Engineer: The target is a DsbA family protein from Streptomyces.

Target sequence: MSDSSPGPSAPVLDVWCELQCPDCHAALDDVRALRARYGDRLEVRLRHFPLEKHKHAFAAAQAAEEAFAQGRGWPYVEAVLDRVADLDRRGEPLLVEVARELGIDAEEVDTALVDGRHILIVDADQAEGKAIGVTGTPTYVIDGERLDGGRSQEGLRERVEEIADRLSAGQGD

Starting minibinder: SRRAEIDRLDAEDRATQKALQDEYRALVDSGDTSPETLAAIASLLAEMEIYAENIAEYKRLKKQ

Predicted complex (target, then binder):
Amino acid sequence: MSDSSPGPSAPVLDVWCELQCPDCHAALDDVRALRARYGDRLEVRLRHFPLEKHKHAFAAAQAAEEAFAQGRGWPYVEAVLDRVADLDRRGEPLLVEVARELGIDAEEVDTALVDGRHILIVDADQAEGKAIGVTGTPTYVIDGERLDGGRSQEGLRERVEEIADRLSAGQGD
Amino acid sequence: SRRAEIDRLDAEDRATQKALQDEYRALVDSGDTSPETLAAIASLLAEMEIYAENIAEYKRLKKQ
């Protein structure tokens, strides 16, 4: 029996992450490089997994969803993670300030943080993450394989590239 | 003024919504799956939608 499906589709890399996590900050270089290397051949998705120990992670996930809705999600996530110590100290005011600095509608980010429009998306991600065995961040899932670290892990990017290259073998460029 | 009245209502509803979100989060984080807690969660989500609609309307009114 052929294992051909109804046409190949680009693999999806799910990155289970939260925006107060220093290990997620360390992973940004890898995420950025993967997005640049594969373009449309790899869909890189942020999956929210706010850790209970991080007071502002839930709010930061909601703000990130608003930034994604405005088309500036990855720049926002990177900017917030670059300032994780400031987020620890300042909380939600930092989330709004980062949006303003990036030309994102900061008033809309502030509104999204209080009207709860993204709460269910964040909770659904967290529930799915728990159901598939995510226990820490960052956690990568690609082609059904969960690649755990919970902290900076050498070789996670290399493993992702190995899988992505295998799934796109023979297509080059 | 009219703008000042809209700003006051917006601030009041944002404060109420934040309190509802805190209560919602506390129930979800408790891990309690009793029917009573699940009903309370559903009720909070419904209330939060009302305030979300109010806040969206204040934003539309302030754009002009």

The structures and the effect of every mutation are computed, not measured.

In the first trial, how is predicted binding affected by the binder mutation Q21Y?

Analyst: Negatively. Q21, on the binder's first helix, hydrogen-bonds to the backbone of target V114 and rests against target I119. The tyrosine variant has no reliable pose, perhaps because the ring is too bulky there. The start remains the working design.

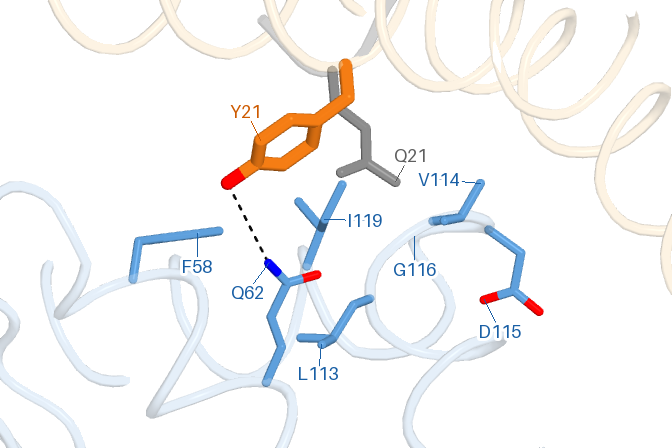
Q21Y near target V114 and I119, with the old side chain gray, the new one orange and target residues blue. Here and below, any dashes link polar atoms that lie close in one sampled model; the discussion ignores those that don't recur across predictions.

Engineer: Does R25P make this a weaker binder in the predictions?

Analyst: Yes, weaker. Binder R25 lies against target F58 and hydrogen-bonds to target Q126, while the variant cannot be placed with confidence. Proline lacks arginine's reach and may also disturb the first helix.

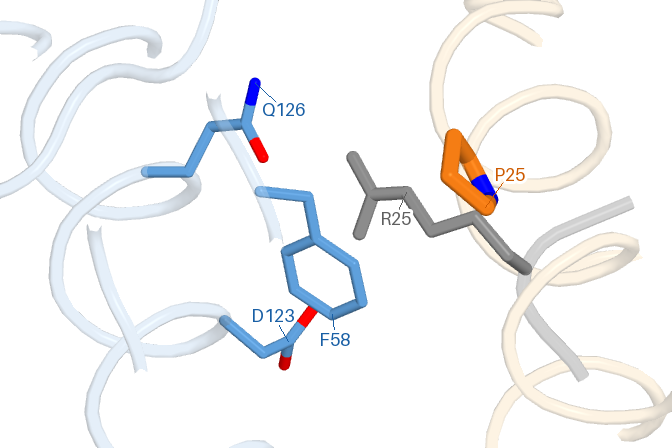
R25P beside target F58, D123 and Q126.

Engineer: Is modelled binding preserved, improved or reduced following R14Y?

Analyst: Preserved. This first-helix position loses its salt bridge to target D110 but still touches target V114, so the bridge seems dispensable when a ring takes over. The working design keeps R14.

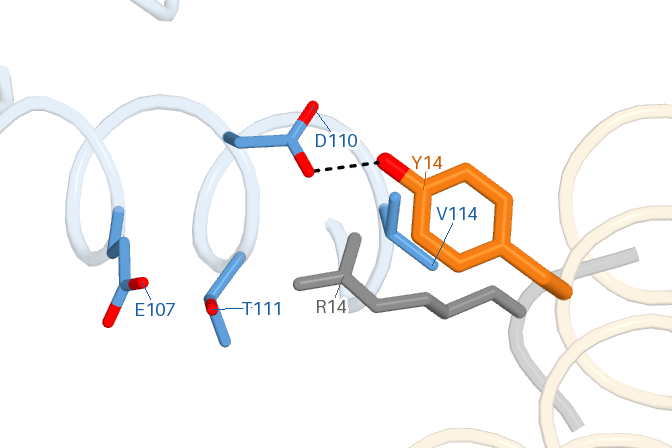
R14Y with target D110 and V114.

Engineer: Say whether Q17P/K18T raises predicted binding.

Analyst: It doesn't; it lowers it. On the first helix, Q17 meets target V114 and K18 forms a salt bridge with target E92. The variant's position is uncertain. A proline within the helix, the missing charge or both could be responsible.

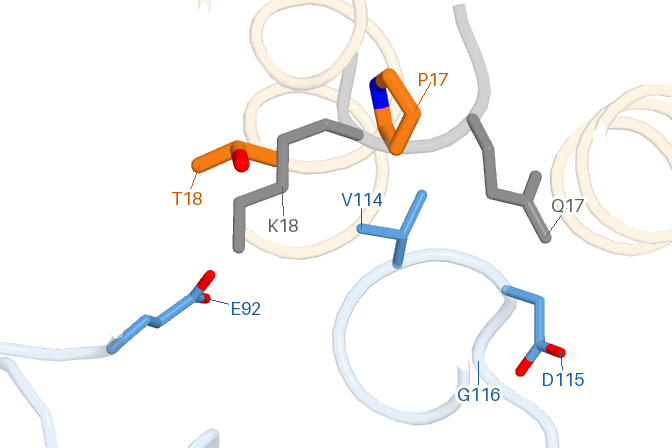
Q17P/K18T near target E92 and V114.

Engineer: Say what Q21W/R25Y does to the interaction with the target.

Analyst: It is predicted to loosen it greatly. The binder gives up the side chains that hydrogen-bond to target V114 and Q126, and no dependable pose emerges. This trial alone cannot apportion the loss between the two rings.

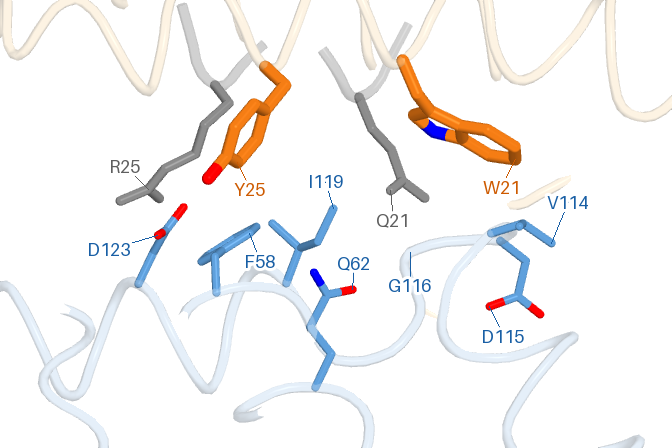
Q21W/R25Y overlaid on the earlier pose, with target F58, V114 and I119.

Engineer: How is binding affected by R25Y alone?

Analyst: Very negatively, in the prediction, so this mutation can do great harm without W21. There is no trustworthy pose to inspect. Tyrosine could in principle stack on target F58, but a ring apparently cannot replace arginine's flexible stem and charged tip.

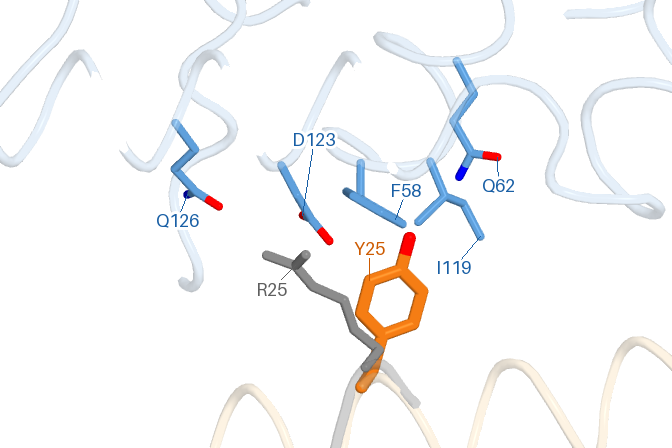
R25Y overlaid on the earlier pose, with target F58, D123 and Q126.

Engineer: Does R25E weaken the binder's hold?

Analyst: Yes, the expected binding is much weaker, and the placement is unresolved. Replacing the arginine at target F58 and Q126 with glutamate would bring a negative charge near target D123, which plausibly repels it.

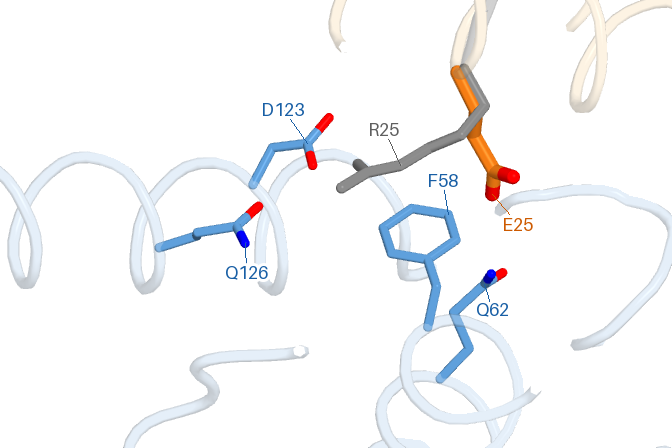
R25E on the earlier pose, beside target F58, D123 and Q126.

Engineer: Is predicted binding preserved, improved or reduced following Y24R/D29R?

Analyst: Improved, and this becomes the working design. On the first helix, Y24 touches target I119 and hydrogen-bonds to target D123; R24 forms a salt bridge with that aspartate. Binder D29 sits near the like charge of target E52, whereas R29 pairs with it, though close to target K130. Both mutations seem to suit this acidic surface, but neither is tested alone.

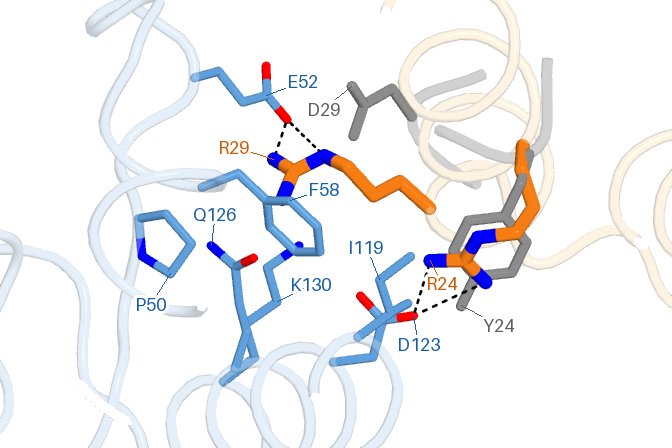
Y24R/D29R with target E52, I119, D123 and K130.

Engineer: Say whether R14K raises binding from there.

Analyst: It doesn't; predicted binding falls. Binder R14 pairs with target D110, and the lysine variant has no convincing pose despite keeping the charge. Since tyrosine is tolerated in the starting design, that salt bridge alone does not explain the result.

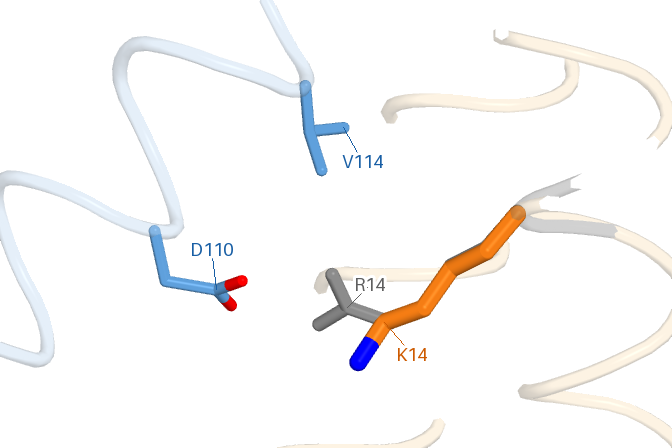
R14K on the earlier pose, near target D110 and V114.

Engineer: What does R25T/R29S do to the interaction?

Analyst: It loosens the modelled interaction sharply, leaving the pose in doubt. These short side chains probably cannot reach target F58 and Q126 as binder R25 does, or target E52 as binder R29 does. Both arginines stay.

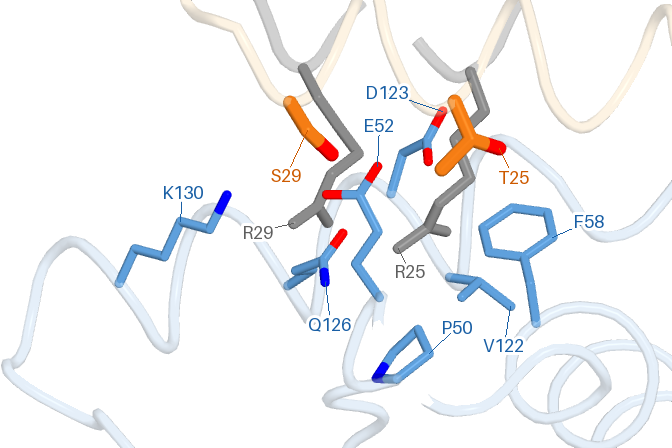
R25T/R29S with target E52, F58 and Q126.

Engineer: How is computed binding affected by Q21I?

Analyst: Positively, so it is carried forward. In the working design, Q21 hydrogen-bonds to the backbone of target L113 and touches target I119. Isoleucine instead sits against target V114, and binder M48 gains contact with target I119. A compact hydrophobic side chain seems to suit this nonpolar patch better than an amide or a large ring.

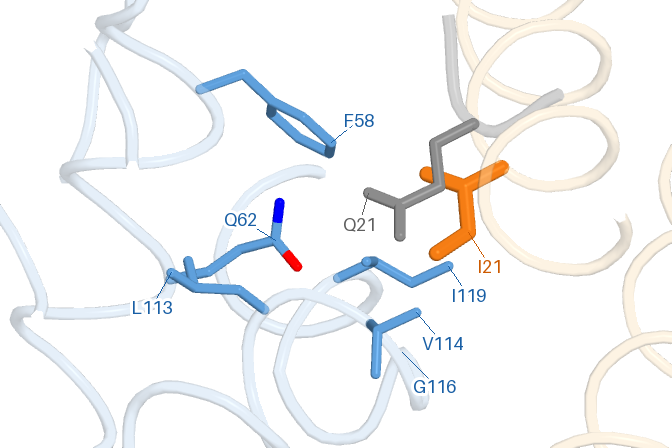
Q21I among target L113, V114 and I119.

Engineer: Does R14F/R25K make it a weaker binder?

Analyst: Yes, it is predicted to be far weaker, with no credible pose. Binder R14 contacts target D110 and V114, and binder R25 now has a salt bridge to target D123 alongside its contacts with target F58 and Q126. Lysine may not reproduce that network, but the phenylalanine could also contribute.

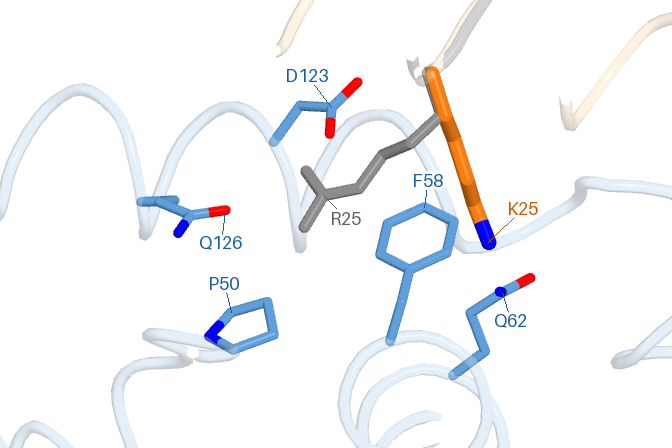
R25K overlaid on the earlier pose, with target F58, D123 and Q126.

Engineer: Is expected binding preserved, improved or reduced following I21T/R29H?

Analyst: Reduced. Binder position 21 shifts from target V114 to F58, and position 29 trades its salt bridge with target E52 for contact with target Q126. Binder K18 loses target E92, and binder R24 and M48 lose target I119. New contacts from binder A52 to target V114 and binder K59 to target D110 apparently do not compensate.

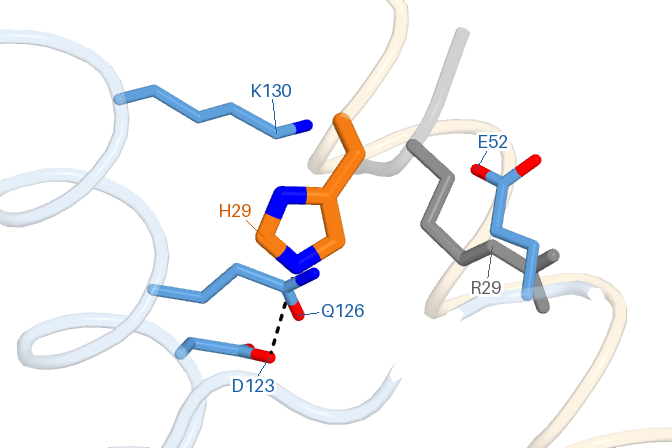
R29H near target E52 and Q126.

Engineer: Say whether M48I raises predicted binding.

Analyst: It does, and it joins the working design. M48, on the second helix, leans on target I119, while isoleucine only grazes target V114. The benefit may be indirect: binder I21 gains target F58 and I119, and binder A52 gains target V114. Other contacts disappear, including the bridge from binder K18 to target E92, so the explanation is tentative.

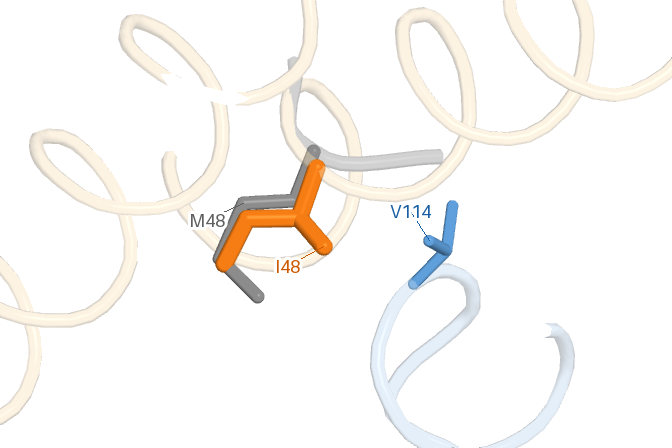
M48I beside target V114, with the old binder laid onto the new pose.

Engineer: Say what I55Y does to the interaction.

Analyst: Nothing notable; the predicted interaction holds. On the second helix, I55 touches target V114. Tyrosine keeps that contact, reaches target T111 and hydrogen-bonds to target D110. Binder R14 and K18 gain bridges to target E92, but binder K59 loses its links to target D110 and T111. The gains and losses may cancel, and I55 stays.

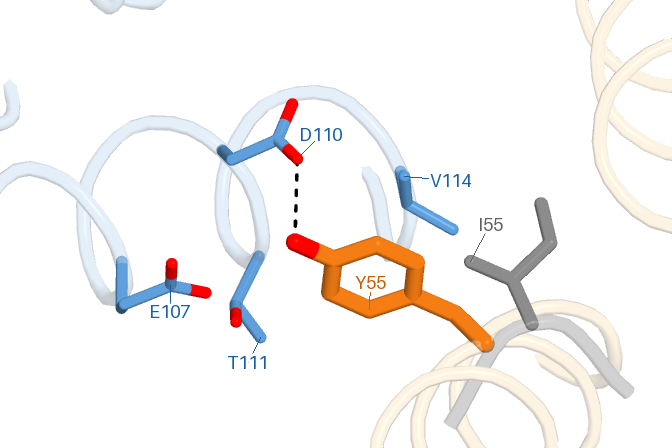
I55Y with target D110, T111 and V114.

Engineer: How is modelled binding affected by Q17N/P35V?

Analyst: Very positively, and both are carried forward. Binder Q17 hydrogen-bonds to the backbone of target L113 and V114; the shorter asparagine keeps only the latter bond. Position 35, on the second helix, has no steady target contact before or after. Binder R14 gains target T111 and V114, and binder K18 regains target E92, while binder I21 loses target F58 and I119. The helices may sit differently, but neither mutation can be credited alone.

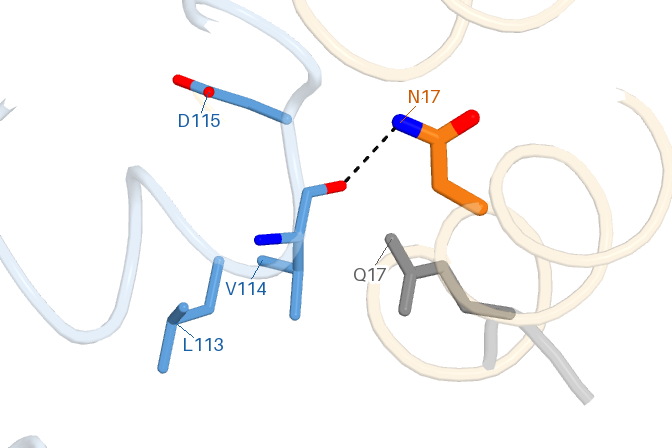
Q17N beside target L113, V114 and D115.

Engineer: Does K18M/R24N make it a weaker binder?

Analyst: Yes, much weaker by prediction, and its placement is unreliable. Binder K18 pairs with target E92 and touches target V114; binder R24 pairs with target D123 and touches target I119. Neutral replacements can form neither salt bridge, a likely reason for the drop. The working design is unchanged.

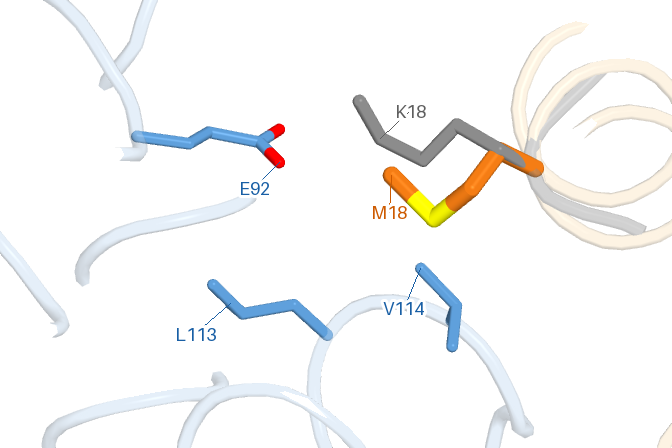
K18M on the earlier pose, near target E92 and V114.

Engineer: Which design ranks best overall?

Analyst: The one carrying Q17N/Q21I/Y24R/D29R/P35V/M48I. It is predicted to bind far better than the start, with a confidently modelled interface.

Its sequence: SRRAEIDRLDAEDRATNKALIDERRALVRSGDTSVETLAAIASLLAEIEIYAENIAEYKRLKKQ

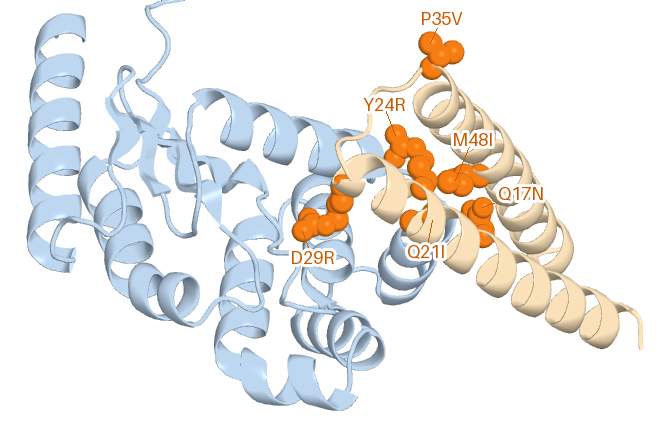
The whole final complex, with the target pale blue, the binder pale orange and side chains that differ from the start as orange spheres.

Engineer: What does this target want from a binder?

Analyst: The predictions favor a first helix that sets long, positive side chains against the target's acids: binder R14 at target D110, K18 at target E92, R24 and R25 at target D123, and R29 at target E52. Binder R25, which also meets target F58 and Q126, has the clearest case, since every variant replacing it fares worse.

Around target V114, they favor a compact hydrophobic residue at binder position 21. The best design also has a backbone hydrogen bond from N17, tested only together with V35. The second helix adds L45 against target L120, A52 against target D115 and K59 paired with target E108, and does better with isoleucine than methionine at 48.

The predictions argue against proline in the contacting stretch of the first helix, large rings at 21, an acid at 25, lysine at 14, and removing the charges at 18 and 24 together.